Client: The target is L-2,4-diaminobutyric acid acetyltransferase from Actinomycetes: MTHSADHPSTPDKTAGAASDLDFRPPTMEEGAAMWRIARDSGTLDLNTSYAYLIMARDFAATSRVAVAAGEPVGFVLGYQRPTAPERLFVWQIAVDESQRGRRIAARLLDALLADLPHVTTLETTITADNAASQRLFASFAERHGASHHVGPLLTEAHFPDSGHGAELLHEISELRSDT

The starting nanobody, numbered sequentially along its chain, is: EVQLVESGGGLVQPGGSLRLSCAASGRPISGLPLAWYRQAPGKGRELVAGISRNGYTKYADSVKGRFTISRDNAKNTLYLQMNSLRPEDTAVYYCVAFAPSGFGIGGFDEENVAYWGQGTLVTVSS

Backbone model:
Amino acid sequence: MTHSADHPSTPDKTAGAASDLDFRPPTMEEGAAMWRIARDSGTLDLNTSYAYLIMARDFAATSRVAVAAGEPVGFVLGYQRPTAPERLFVWQIAVDESQRGRRIAARLLDALLADLPHVTTLETTITADNAASQRLFASFAERHGASHHVGPLLTEAHFPDSGHGAELLHEISELRSDT
Amino acid sequence: EVQLVESGGGLVQPGGSLRLSCAASGRPISGLPLAWYRQAPGKGRELVAGISRNGYTKYADSVKGRFTISRDNAKNTLYLQMNSLRPEDTAVYYCVAFAPSGFGIGGFDEENVAYWGQGTLVTVSS
Repeated sequence: MTHSADHPSTPDKTAGAASDLDFRPPTMEEGAAMWRIARDSGTLDLNTSYAYLIMARDFAATSRVAVAAGEPVGFVLGYQRPTAPERLFVWQIAVDESQRGRRIAARLLDALLADLPHVTTLETTITADNAASQRLFASFAERHGASHHVGPLLTEAHFPDSGHGAELLHEISELRSDT
Repeated sequence: EVQLVESGGGLVQPGGSLRLSCAASGRPISGLPLAWYRQAPGKGRELVAGISRNGYTKYADSVKGRFTISRDNAKNTLYLQMNSLRPEDTAVYYCVAFAPSGFGIGGFDEENVAYWGQGTLVTVSS
């Protein structure tokens, strides 16, 4: 579930709220927590536990966990495209439902981008009927003064399993145009 | 585009059972997380039970042990078996589907519902 609709009005002046979370690269073993967060969501895609463990190890530099009281409560998994390393592809963001209202998905994206100074374009795919994810990335683009383009990428026919909707490519570019 | 049509509601005595069905069309439900919501008179909508694409289920505490959510992907149908019904289970029951997603907060939250059925009334009364 995306957090774009989960922006509580809690101001930054609330004592302790911002200091309760740490955003850092995952360890390999934290792939287990990522799997659990995605499974327990009920509505987010669930990859194999093996996939989360390998991605946490091998893509740690382009991924982040949100940690509360020593426990992962959310993550972003991404990678820089090998032939276009200025492009970051965001594979998945998941946040534990106990953490509703803390803008963790948006904060994960901002923390990840801040640590990757060579990234100028963020890419992801979103189905047309996923309004919450669309809002999350539109808000990200707006906060960073970036261009936001949406176009076709993966059709239903590309997927061998039935029932998978088309995935539209969202490109959020010019992320560092004024710096 | 998904359309959801509920059936199986009706009048039942306390302690009785009903099975709700939700026929889906437009796309296979195998690709969708699904749930049942209900709305009692004068109350907001609440989650009753949810089922993921992979078969992971969640239940509201008030129905745990009495209700069973299931899906039959071959028939494109979602079910809710309701046993040991109580007067407080009286509500309009809605079949819902969520968008497949790689992003967001977990849970079968109402804000993430992509498609709503029209609802079927269940009345538990002696």

Consultant: Every structure and every effect on binding described here comes from computation rather than from experiment.

Client: The first trial changes the binder with S101R and I105S. What happens?

Consultant: The pair is predicted to be tolerated, with no gain, so the start remains the running best. In CDR3, S101 hydrogen bonds to target D45, N130 and S133, whereas R101 reaches target W91 and T125 and forms a salt bridge with E167. Meanwhile, I105 rests against target V95, E97 and R100, and serine keeps only R100. Gains and losses may cancel.

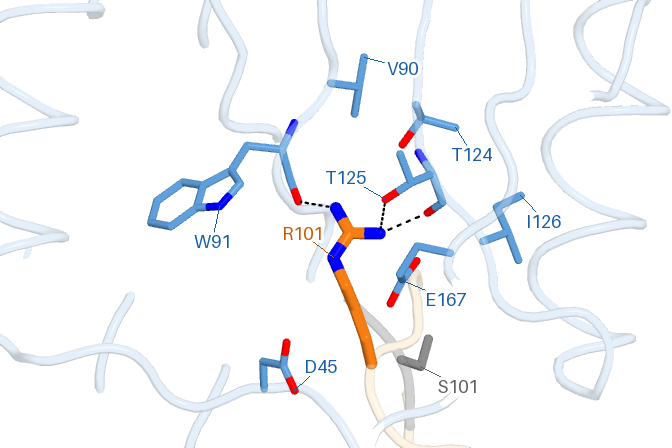
S101R among target residues including W91, T125 and E167, with the old side chain gray, the new one orange and the target blue. These views use one predicted model apiece and draw its polar contacts as dashes; some don't hold up in repeat predictions, and the text doesn't count them.

Client: What about D109F with E111W, further along CDR3?

Consultant: Together they are computed to be neutral and are not kept. F109 trades a salt bridge with target R100 for packing on E97 and R100. W111 removes a negative charge near target D6 and lies against S4 and A5.

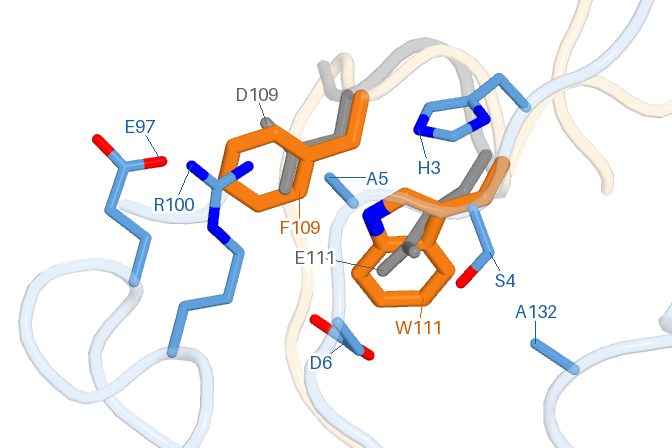
D109F and E111W with target S4, A5, D6, E97 and R100.

Client: How does G102M fare?

Consultant: It is about as likely to bind as the start, by the model, and is set aside. Methionine keeps this CDR3 glycine's backbone hydrogen bond to target I93 and adds packing on D45, W91 and Q92. There seems to be room here, but filling it is not enough.

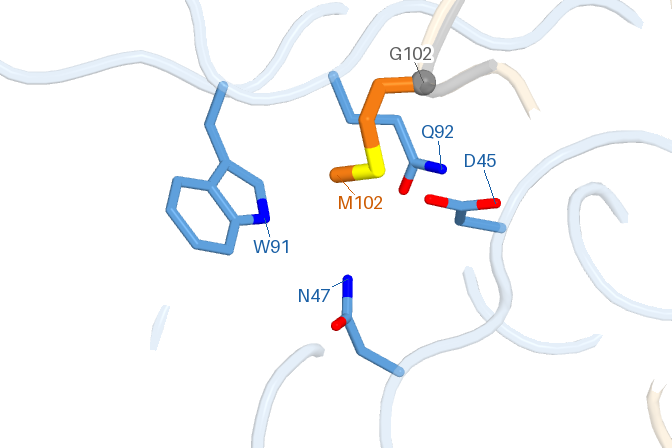
G102M beside target D45, W91 and Q92.

Client: And F98V, early in CDR3?

Consultant: There is no predicted gain or loss, so F98 stays. Both side chains touch target T43, suggesting that this contact does not require an aromatic ring.

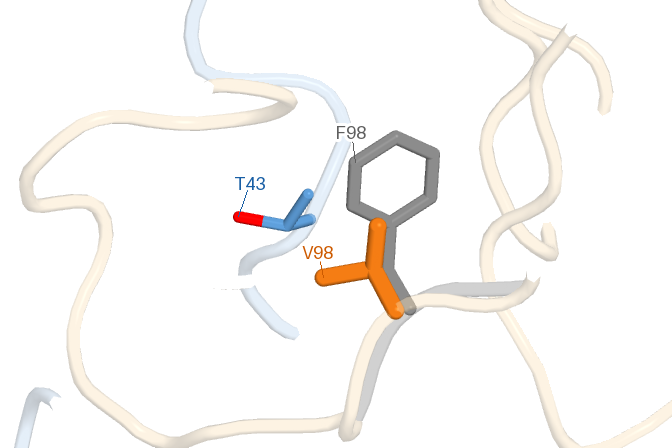
F98V next to target T43.

Client: What comes of S101N with G104Q?

Consultant: This pair is predicted to be tolerated, without displacing the start. N101 leaves the serine's partners for target H164. Q104 gives up the glycine's backbone bonds to target I93 and V95, instead bonding to T124 and touching F137. Binder F103 takes over the bond to target I93 from binder G102, so the loop appears to settle differently.

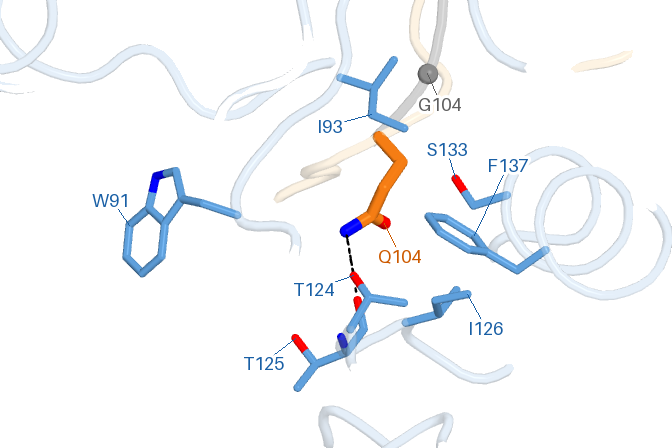
G104Q near target I93, T124 and F137, with the old binder laid onto the new pose.

Client: Suppose the changes are G106A and D109Y?

Consultant: Expected binding is about the same, and neither is kept. A106 preserves the backbone bond to target V95 and adds contact with S41. Y109 replaces the salt bridge to target R100 with packing on E97 and R100, much as phenylalanine does.

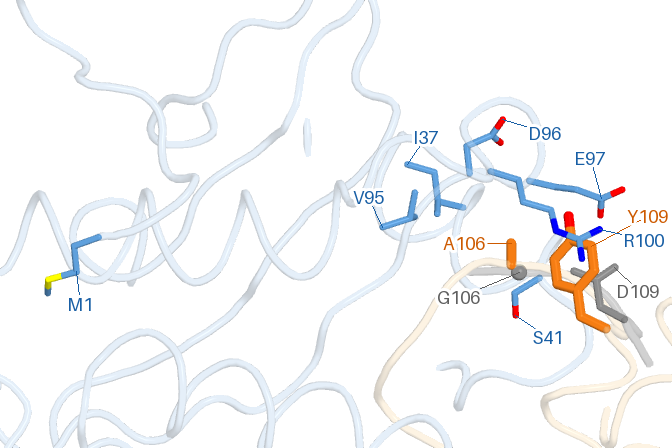
G106A and D109Y with target S41, V95, E97 and R100.

Client: What does G107D do?

Consultant: It is predicted to be damaging and is dropped. The backbone of this CDR3 glycine hydrogen bonds to target S41 and T43. Aspartate loses both bonds, and although it pairs with target R100, it also sits near the negative E97. The new salt bridge apparently cannot cover those costs.

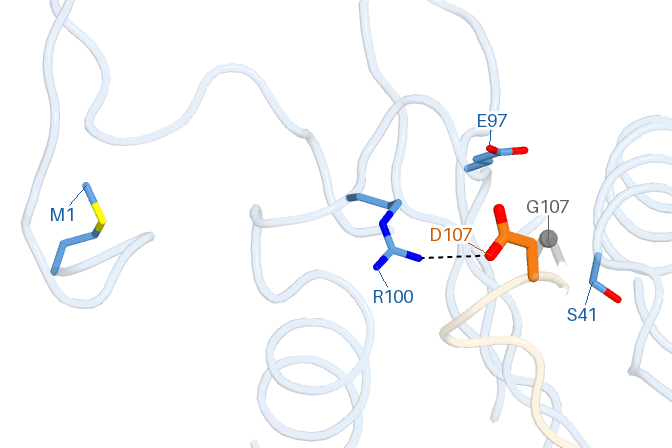
G107D near target S41, E97 and R100.

Client: And E111W by itself?

Consultant: The change is computed to be neutral, leaving the start as the running best. Tryptophan now lies against target A132, and the glutamate's like-charge encounter with target D6 is gone. That repulsion probably costs little.

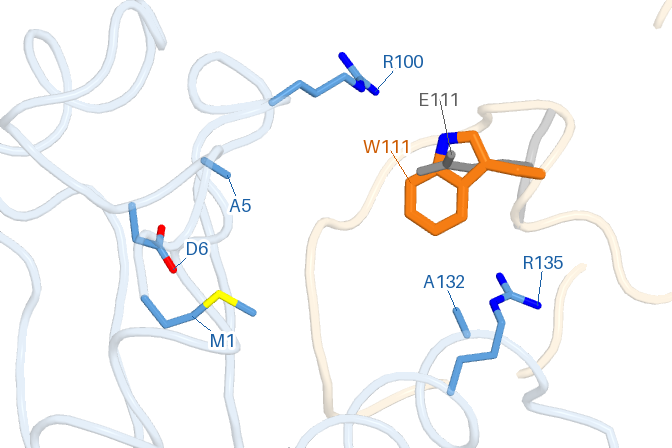
E111W with target D6, A132 and R135.

Client: How does G102R compare?

Consultant: It brings a large predicted gain and becomes the running best. Arginine retains the glycine's backbone bond to target I93 and packs along D45 and Q92. It also hydrogen bonds to the backbones of target W91 and T125 and to the T125 side chain, and forms a salt bridge with E167.

Methionine packs here without benefit, so the charged, hydrogen-bonding tip is the likely cause. Binder R101 reaches the same partners in the first trial, but that design also sacrifices other contacts and carries I105S.

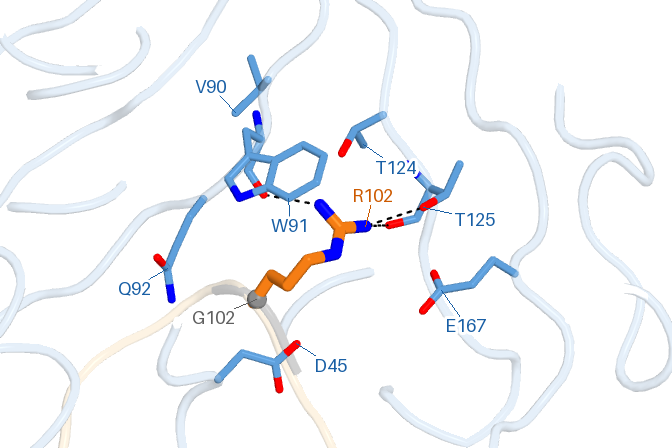
G102R among target D45, W91, Q92, T125 and E167.

Client: What if that position then takes R102Q?

Consultant: The result is expected to be a weaker binder, so R102 stays. Glutamine keeps the bond to target I93 and hydrogen bonds to D45 and Q92, but loses W91, T125 and E167. Polarity alone seems a poor substitute for arginine's reach and charge.

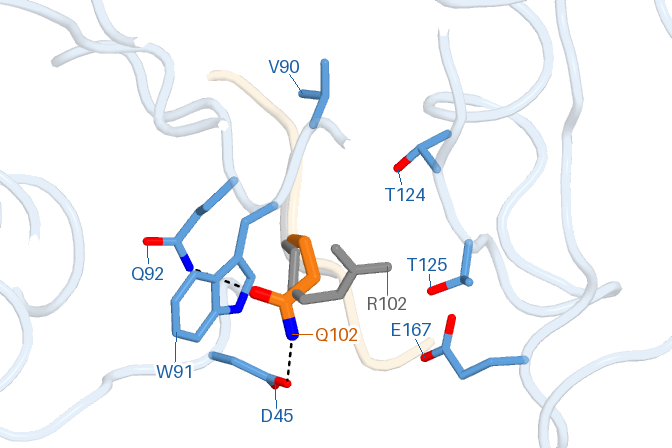
R102Q with target D45, Q92, T125 and E167.

Client: What is the outcome for K58R with G107K?

Consultant: The combination is computed to be unfavorable and is discarded. In CDR2, R58 exchanges the lysine's salt bridge with target E97 for a bond to the D40 backbone. K107 picks up target E97 but loses the glycine's bonds to S41 and T43. That echoes G107D, though this trial cannot separate the two changes.

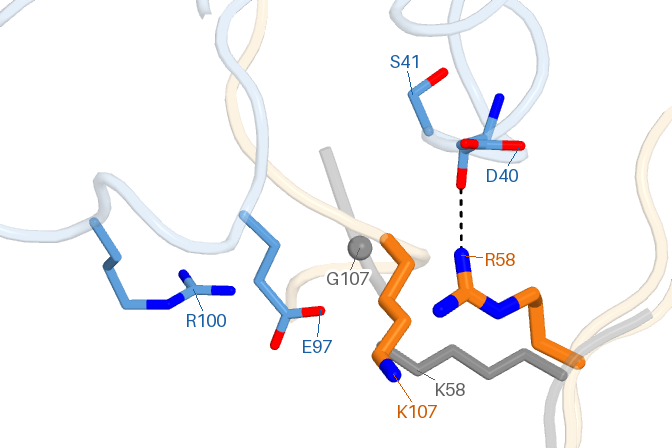
K58R and G107K near target D40, S41 and E97.

Client: How about G106S?

Consultant: By the model, it is less likely to bind, and G106 remains. Serine keeps the backbone bond to target V95, adds bonds to the I37 and V95 backbones, and touches S41, D96 and E97. Binder I105 loses contact with target E97, but the contacts do not clearly explain the result. Given alanine's earlier tolerance, burying a hydroxyl here may be costly.

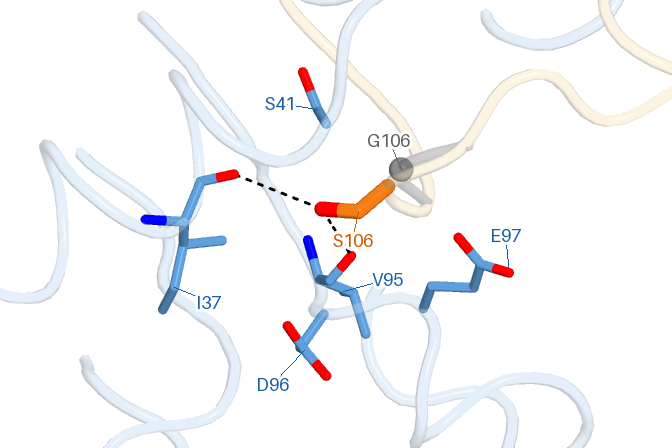
G106S among target I37, S41, V95, D96 and E97.

Client: Does P100T in the binder's CDR3 matter?

Consultant: It is predicted to be tolerated, with no advantage, and is not adopted. Proline and threonine both only graze target D45, T127 and N130, so little seems to depend on this side chain.

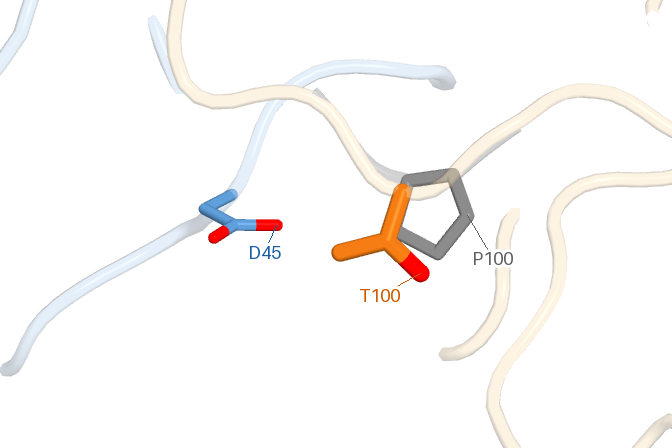
P100T beside target D45.

Client: What follows from G104A?

Consultant: A predicted loss follows, so glycine is retained. Alanine keeps the backbone bonds to target I93 and V95 and adds packing on L44 and A94. However, binder S101, R102 and I105 lose their respective contacts with target S133, D45 and V95. The methyl may nudge the loop out of place, whereas the tolerated Q104 comes with S101N, no R102 and a different loop arrangement.

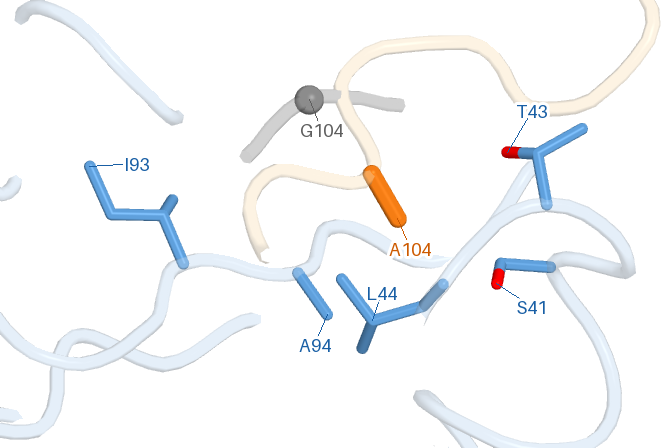
G104A with target L44, I93 and A94.

Client: And A99R together with G106H?

Consultant: That design is expected to be a much weaker binder and is not carried forward. R99 keeps alanine's contacts with target D129 and N130 and gains a salt bridge to D129, while binder R27 in CDR1 loses its own. H106 gives up the bond to target V95 and finds no stable partner. Crowding at 106 and competition between the arginines are both plausible causes.

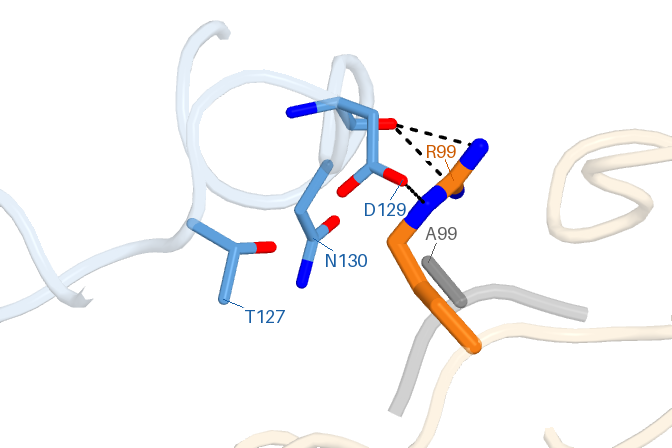
A99R near target T127, D129 and N130.

Client: Where does S101D stand?

Consultant: It is computed to be unfavorable, so S101 stays. Aspartate preserves the serine's bonds to target D45, N130 and S133 and adds contact with L44, but binder G106 loses its bond to target V95. Unlike the arginine and asparagine tolerated in earlier pairs, it puts a negative charge near target D45, which may be the difficulty.

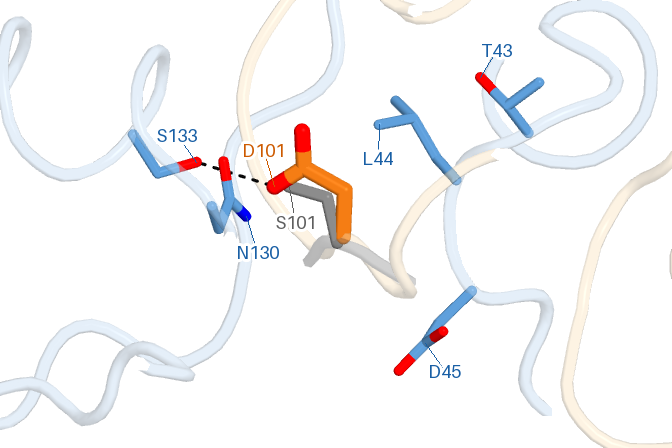
S101D among target L44, D45, N130 and S133.

Client: What about S52T in CDR2?

Consultant: It is predicted to be severely damaging and is rejected. Either residue touches target G42, but with threonine, binder R102 loses contact with target D45, and binder I105 with target V95 and E97. The branched side chain may shift how the nanobody sits, although its own contact does not explain so large an effect.

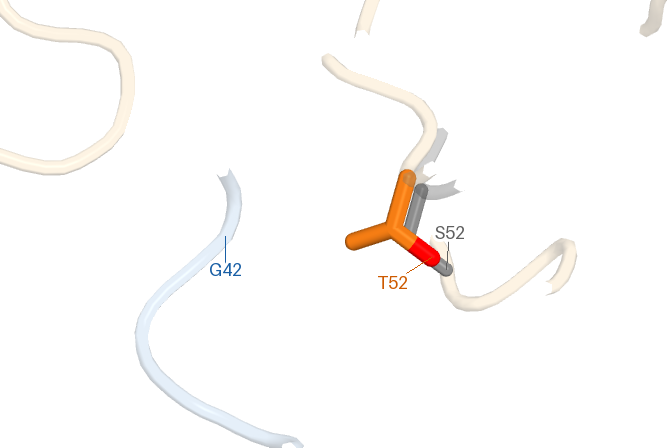
S52T next to target G42.

Client: How do N54Q and F108Y fare together?

Consultant: They are predicted to be advantageous and join R102 in the running best. In CDR2, N54 hardly reaches target L46, while the longer glutamine rests against it. In CDR3, Y108 keeps the phenylalanine's packing on target G42 and T43 and adds a hydrogen bond to the G42 backbone. Binder Y56 also regains contact with target R39. Either change, or both, could be responsible.

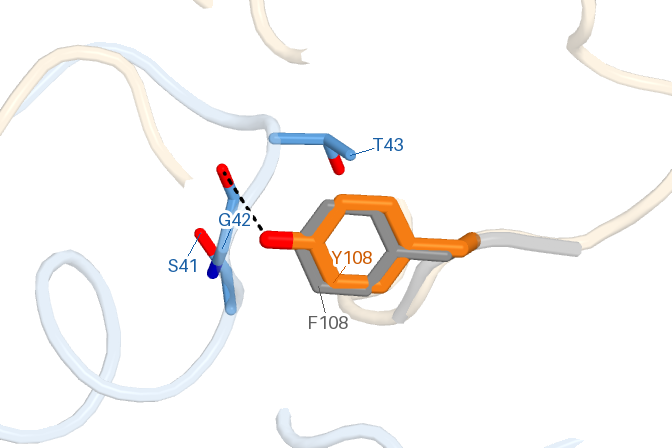
F108Y beside target S41, G42 and T43.

Client: Which design is best overall?

Consultant: The one carrying N54Q, G102R and F108Y, which by the model is far more likely to bind than the start: EVQLVESGGGLVQPGGSLRLSCAASGRPISGLPLAWYRQAPGKGRELVAGISRQGYTKYADSVKGRFTISRDNAKNTLYLQMNSLRPEDTAVYYCVAFAPSRFGIGGYDEENVAYWGQGTLVTVSS

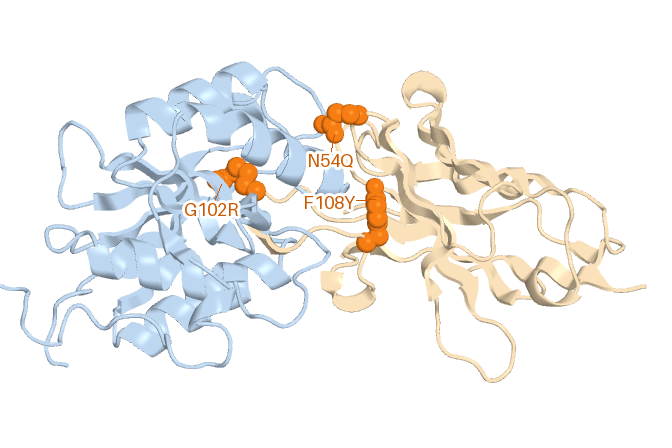
The whole final complex, with the target pale blue, the binder pale orange and the side chains of N54Q, G102R and F108Y as orange spheres.

Client: So what does this target want from a binder?

Consultant: The predictions favor a CDR3 whose backbone hydrogen bonds to target S41, D45, I93 and V95, with an arginine at binder 102 reaching target W91, T125 and E167. Neither methionine nor glutamine matches it. They also favor serine at binder 101, glycines at 104, 106 and 107, and Q54 with Y108 as a pair.

In the modelled complex, binder F103 and I105 supply hydrophobic packing, while binder R27, R53 and K58 pair with target D129, D45 and E97, though no trial isolates their contributions. Binder positions 98, 100, 109 and 111 accept the substitutions tried without benefit.

The predictions argue against threonine at binder 52, aspartate at 101, alanine at 104, serine or probably histidine at 106, and charged residues at 107. Added contacts seem to help only when the loop's existing backbone bonds and packing survive.